Substitutions in a minibinder against a Vibrio DUF4286 protein

The target was a DUF4286 domain-containing protein from Vibrio, with the sequence: MILYEVNLSISNEIADDYMAWLKPHIQAMLKFEGFIKAELYQNTEQEDDKTNIVASYYVDNEDNLQAYINEMSADMRADGIKRFGDKCVATRRILKLTNTYTSGDNSAHI

The starting binder, 67 residues long, was: SEEFREFLKLPRKYYERIRPIAEEAVEKSKNAEEAYELWRRLAKERGVRALLSRETFRELYRYLKNP

Computed backbone of the complex, before any changes:
């Protein structure tokens, strides 16, 4: 399991418009091979003029994520850049799931 | 559907490369699953990554069968 994290710093003046664009964009991302689910998080730490969102994509393996990055990510990002310019800044990281722990579970999981 | 047509427009460069291959696979296949497997093979042979999920390809199959 791969976590593809997109960290978004969104100017408050366009945040509502950005979220209206982002939600269907996430649905489009989930149409790609190996994209299992996505989650939206709002950072609880406040900044004066920014809304900080994390879009977390769960991808089944690194090869499928790398294929998306190599073949499609520029086109998918270009739409947001054309629409919002520098009023939204995105940074990305790629994390590999190593271990999962649950309350009351003895960690025997597949 | 109109939502699916908008999706196809969004990753335009990719769909322009893959659509002819998908049309061939659909034409030569009895059902969506057979078309999906053929599409993946044909795309690989022609140097194009098959980046649609199985479920998304089923949507494309239905669209190509009944445009």
């Amino acid at each position: 399991m791969i976590l593809y994290e997109v960290n978004l710093s969104i100017s408050n003046e366009i945040a509502d418009d950005y979220m209206a664009w982002l939600k269907p964009h996430i649905q489009a991302m989930l149409k790609f091979e190996g994209f299992i689910k996505a989650e939206l998080y709002q950072n609880t730490e406040q900044e004066d003029d920014k809304t900080n969102i994390v879009a977390s994509y769960y991808v089944d393996n690194e090869d499928n994520l790398q294929a998306y990055i190599n073949e499609m990510s520029a086109d998918m990002r270009a739409d947001g850049i054309k629409r919002f310019g520098d009023k939204c800044v995105a940074t990305r990281r790629i994390l590999k799931l190593t271990n999962t722990y649950t309350s009351g579970d003895n960690s025997a999981h597949i | 559907s109109e939502e699916f047509r908008e999706f196809l427009k969004l990753p335009r460069k990719y769909y322009e490369r893959i659509r002819p291959i998908a049309e061939e696979a659909v034409e030569k296949s009895k059902n969506a699953e057979e078309a999906y497997e053929l599409w993946r093979r044909l795309a690989k042979e022609r140097g194009v990554r098959a980046l649609l999920s199985r479920e998304t390809f089923r949507e494309l199959y239905r669209y190509l069968k009944n445009p």

The site on the target combined helical residues (A28, K31, D63, N64, A67, Y68, E71, M72, D75, M76 and D79) with loop residues F32 and E33. It thus mixed nonpolar side chains with many acidic ones and a lysine. All structures and outcomes here were computed rather than measured, so real binding may differ. Each design was made from, and compared with, the best one so far, called the template.

The first design, K13E/E59P, was predicted to bind more weakly than the starting binder. Neither could be placed on the target with confidence, so no contact explained the result. In general terms, K13E reversed a charge in binder helix 1, which might be unwelcome near an acidic surface, and E59P put a helix-breaking residue into helix 3.

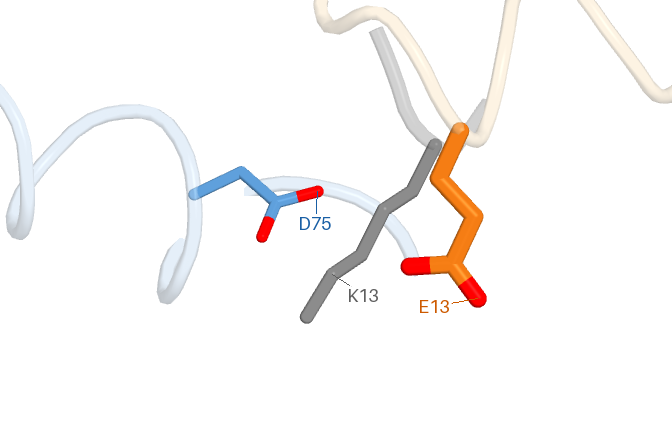
K13E is shown with target D75, with the old side chain in gray, the new one in orange and the target in blue. These views use one predicted model apiece and draw its polar contacts as dashes; the text counts only contacts that most of the models share.

Y14K/L51H was also expected to be a weaker binder. It traded an aromatic ring in helix 1 for a charge and made a loop leucine more polar. The loss of nonpolar surface may have mattered, but the binding mode remained uncertain.

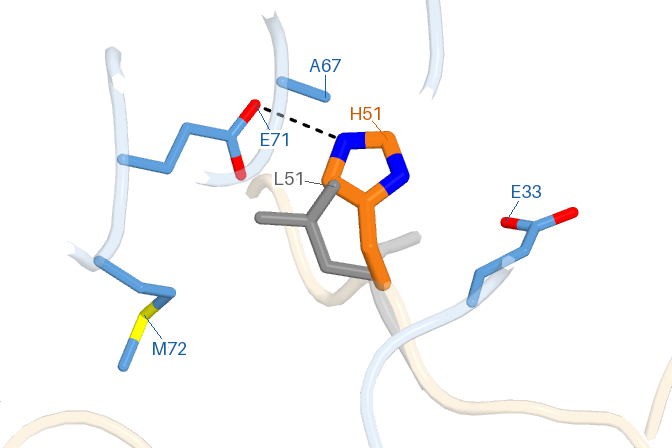
L51H is shown with target E33, A67, E71 and M72.

With L52H/S53Y, the prediction was again for weaker binding. Adjacent loop positions both received rings, one in place of a small serine. Without a reliable pose, the cost could not be traced to any interaction.

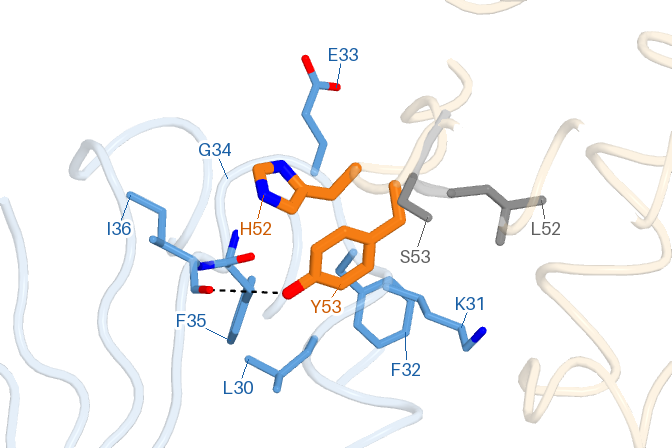
L52H/S53Y is shown with target L30 through I36, with the old binder laid onto the new pose.

The next design, K13P/L51Y, was predicted to bind more weakly. Proline lacks the backbone NH that helical hydrogen bonding uses, and tyrosine is bulkier and more polar than leucine. Either could have been responsible, and the modelled complex was too uncertain to say more.

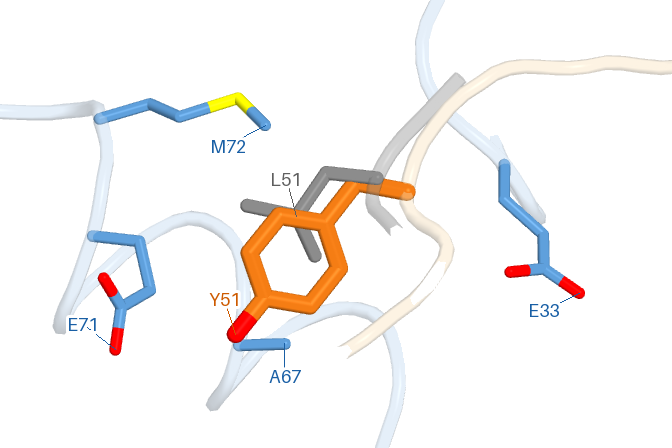
L51Y is shown with target E33, A67, E71 and M72.

F4L on its own gave a design expected to be a weaker binder. This helix 1 position stayed hydrophobic but lost its aromatic ring and some volume. No dependable pose showed why that mattered.

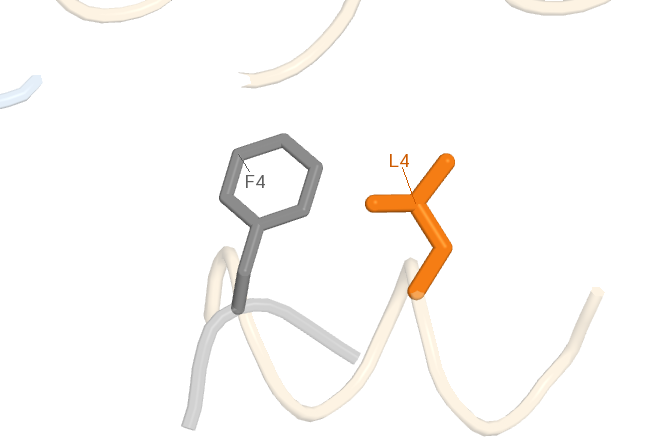
F4L is shown with the old binder laid onto the new pose and no target residue close enough to draw.

R49Q left predicted binding about the same. It replaced a positive loop side chain with a neutral polar one, and the binder's placement stayed unresolved. The starting sequence remained the template.

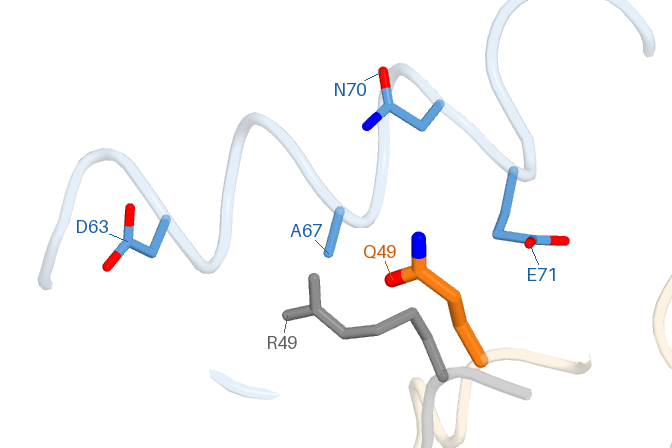
R49Q is shown with target D63, A67, N70 and E71.

V26I/R62E was predicted to bind more tightly and became the template. The binder now adopted a confident pose, yet neither I26 in helix 1 nor E62 in helix 3 made a consistent contact with the target. The benefit may have been indirect, perhaps through the binder's own packing or charge balance, and it could not be assigned to either substitution alone.

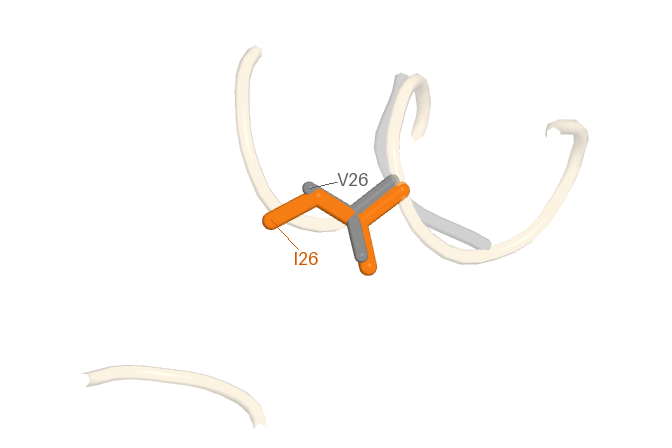
V26I is shown, with no target residue close enough to draw.

Adding K30R produced a design expected to bind more weakly, and it was set aside. Binder K30 lay in a loop and had no lasting contact with the target. Arginine preserved the charge, yet the pose became uncertain again, for reasons the contacts did not reveal.

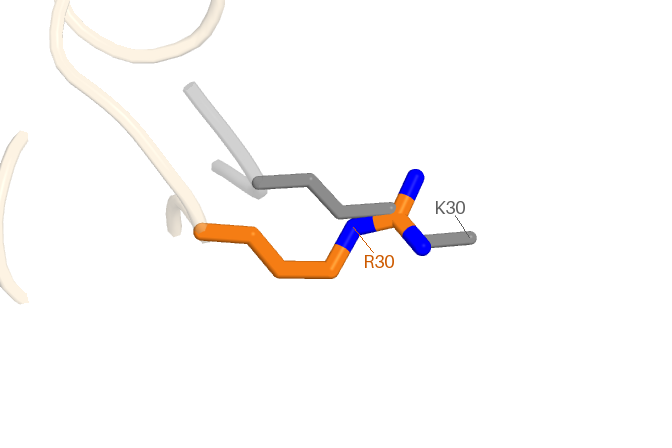
K30R is shown, with no target residue within drawing distance.

K13R/K30R was predicted to bind far more tightly, and both substitutions were carried forward. In helix 1, K13 had only grazed target D75, whereas R13 lay against it, formed a salt bridge with it and shared a hydrogen bond involving the backbone. R30 still had no regular partner on the target. Elsewhere, binder P11 settled against target F32 and M76, and binder R49 paired with target D63, while a salt bridge from binder R40 to target E33 disappeared.

Because K30R alone had been unfavorable, the comparison pointed to K13R as the source of the gain, at least alongside R30. Arginine reaches farther than lysine and ends in a flat guanidinium group that pairs well with a carboxylate, which probably helped it anchor helix 1 at target D75.

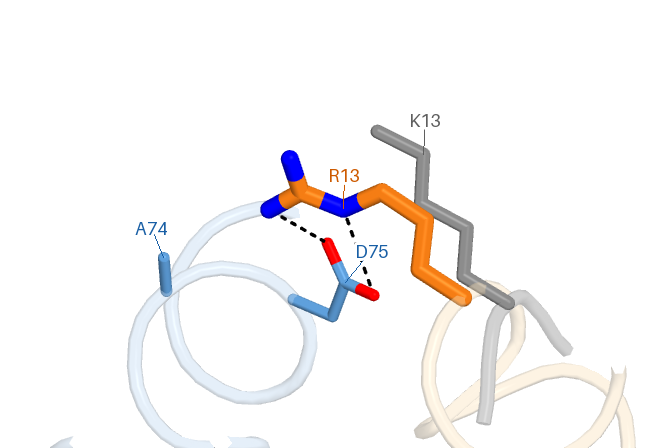
K13R is shown with target A74 and D75.

R12Y was expected to make a much weaker binder. In helix 1, R12 had only brushed target D75, while the tyrosine rested on target M72 and M76. Binder E3 and R49 also gained packing against target K31 and A67, respectively. However, binder L10 lost its hold on target M76 and D79, and binder P11 left target F32. The new ring appeared to have won its contacts at the expense of more useful ones made by its neighbors.

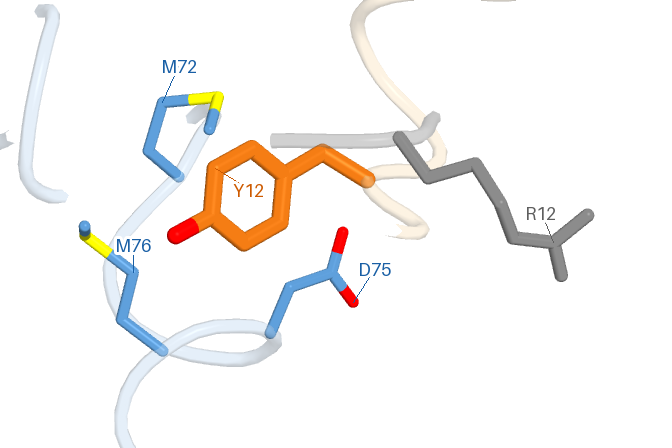
R12Y is shown with target M72, D75 and M76.

For L10F/S53R, predicted binding was far weaker. L10 in helix 1 had sat against target M76 and D79; phenylalanine kept M76 but exchanged D79 for H25 and A28. In the binder loop, R53 retained the main-chain hydrogen bond to target K31 and leaned on that residue, but its side chain bonded to the backbone of target L30 and F35, whereas serine's had bonded to that of K31. Binder L52 also gained contact with target F32. The larger residues may have distorted a close fit despite their new contacts, though their effects could not be separated.

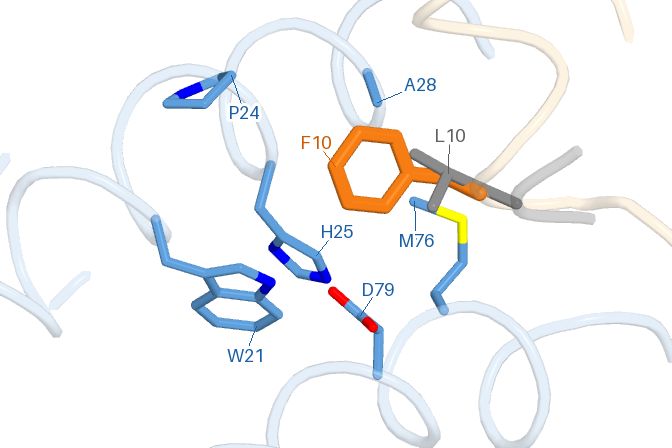
L10F is shown with target W21, P24, H25, A28, M76 and D79.

The single substitution S53A was predicted to bind much more weakly. Serine had held the backbone of target K31 through both its own backbone and its hydroxyl. Alanine removed only the hydroxyl, and the binder could no longer be placed reliably. This suggested that the short side-chain hydrogen bond helped keep the loop aligned with the target.

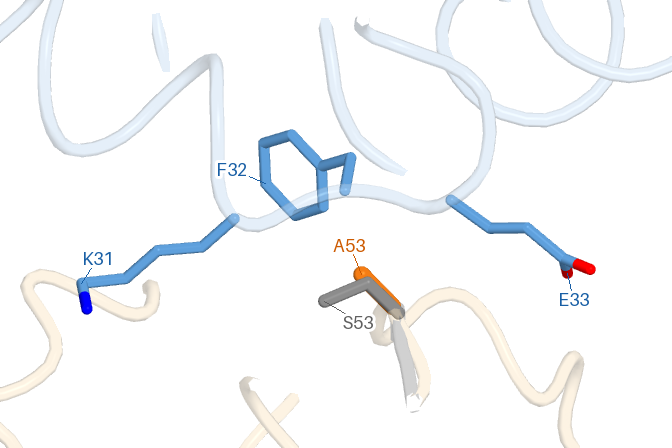
S53A is shown with target K31, F32 and E33.

P11L/L51I was expected to bind about as well as the template and was not kept. In helix 1, L11 preserved proline's contacts with target F32 and M72 but not M76. In the loop, I51 kept the main-chain hydrogen bond to target E33 and the packing against A67 and E71, while trading M72 for F32. Binder Y14, Y36 and R49 gained contacts with target E71, E33 and A67, respectively, but binder R13 lost its packing and backbone hydrogen bond with target D75. The gains and losses may have roughly cancelled.

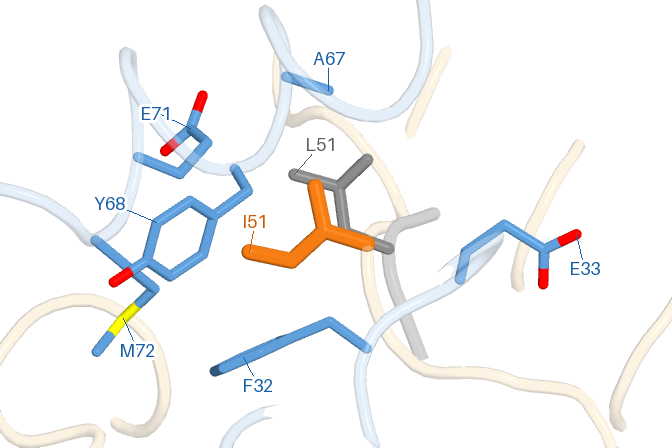
L51I is shown with target F32, E33, A67, Y68, E71 and M72.

L52Y/T56D gave a far weaker predicted binder. Loop residue L52 had only skimmed target K31, F32 and E33, while T56 in helix 3 had nestled against K31 and hydrogen-bonded to its backbone. After the substitutions, no trustworthy pose remained. A charged aspartate cannot donate a side-chain hydrogen bond as threonine does, and tyrosine may have crowded the loop, so either could have done the damage.

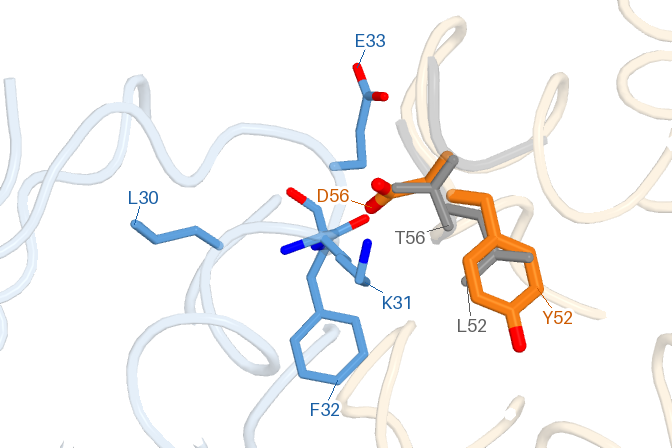
L52Y/T56D is shown with target L30, K31, F32 and E33, with the variant laid onto the template's pose.

With P11I alone, the binder was predicted to bind more tightly, and this design became the template. Isoleucine stayed against target F32 and M72 but gave up proline's contact with M76. Binder R49 gained packing against target A67, and binder R13 lost its backbone hydrogen bond to target D75 while keeping the salt bridge. These exchanges did not clearly explain the improvement. A branched hydrophobic side chain may have fitted F32 and M72 better, or removing proline may have relaxed helix 1. Leucine might have offered similar benefits, but it had been tested only together with L51I.

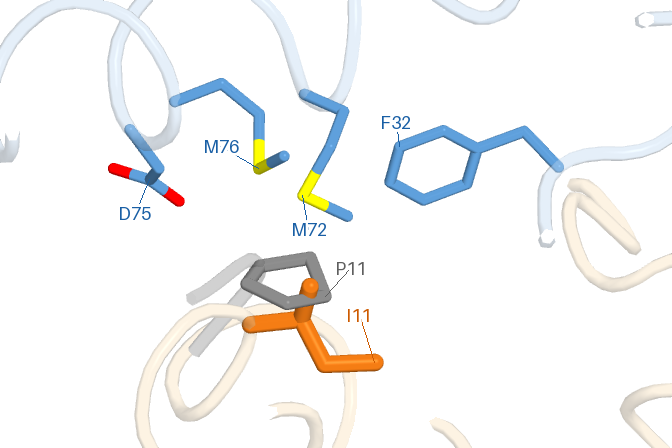
P11I is shown with target F32, M72, D75 and M76.

E2R/E16K made no appreciable difference to expected binding, so the template stood. Neither helix 1 position engaged the target consistently before or after. Extra positive charge seemed to offer little without a partner, even against an acidic site.

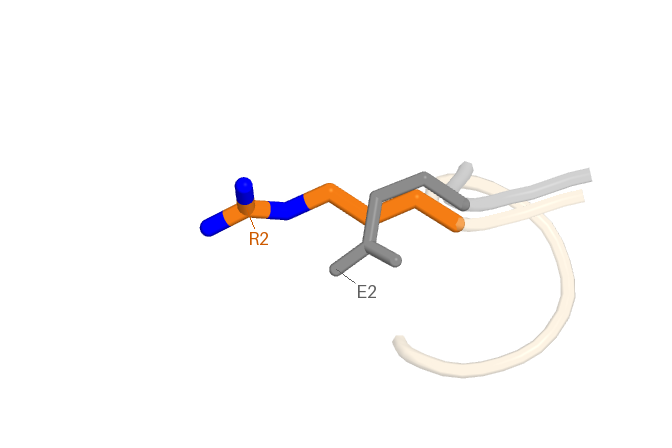
E2R is shown, with no target residue near enough to draw.

E33D/R49P was predicted to bind about as tightly as the template and was not adopted. The binder's own position 33, in helix 2, had no persistent target contact with either side chain. In the loop, P49 gave up arginine's salt bridge to target D63 and its contact with A67, and lay against E71 instead. That salt bridge was apparently either dispensable or offset by the other changes.

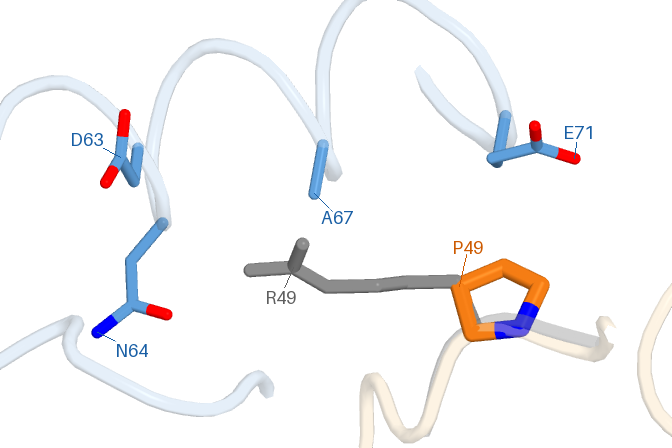
R49P is shown with target D63, N64, A67 and E71.

The best design overall carried P11I/K13R/V26I/K30R/R62E. It had a confidently modelled interface and was predicted to bind far more tightly than the starting binder.

Its sequence was: SEEFREFLKLIRRYYERIRPIAEEAIEKSRNAEEAYELWRRLAKERGVRALLSRETFRELYEYLKNP

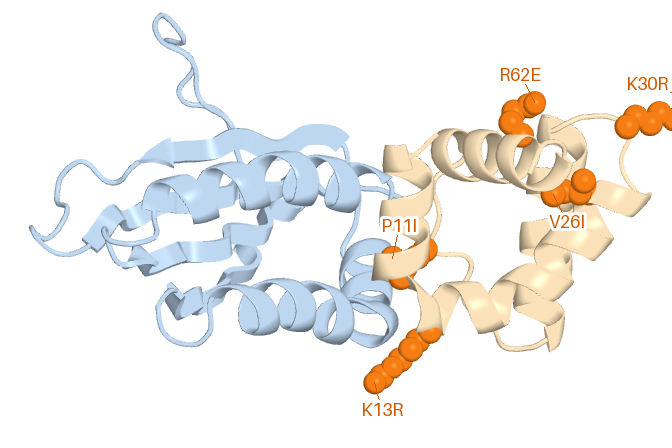
The whole final complex is shown with the target in pale blue, the binder in pale orange and the side chains that differ from the start as orange spheres.

Against this target, the predictions favored a first helix with a nonpolar face bordered by matched charges. Binder F7, L10, I11 and Y14 together covered target A28, F32, M72 and M76, with isoleucine preferred over proline at position 11. Around them, binder R13 paired with target D75, binder R17 with target E71, and binder E3 with target K31. Arginine at position 13 had the clearest support, while positions 3, 7 and 17 were never varied.

The predictions also favored a loop and third helix that hydrogen-bonded to the target's backbone at K31 and E33. This region used an aliphatic residue at binder position 51, serine at 53 and threonine at 56, with binder E59 pairing with the side chain of target K31. The hydroxyl of S53 was the best-supported requirement, whereas the charge at binder position 49 appeared negotiable. Away from the interface, I26 and E62 were favored as a pair.

The changes to avoid, as predicted, were removing the S53 hydroxyl and placing tyrosine at binder position 12. Designs with new aromatic rings at 10 or 51 to 53, glutamate or proline at 13, lysine at 14, arginine at 53, aspartate at 56 or proline at 59 also fared worse, although each of those substitutions came with another. Overall, the predictions favored preserving the aliphatic packing and short hydrogen bonds over reaching for new contacts with bulky rings.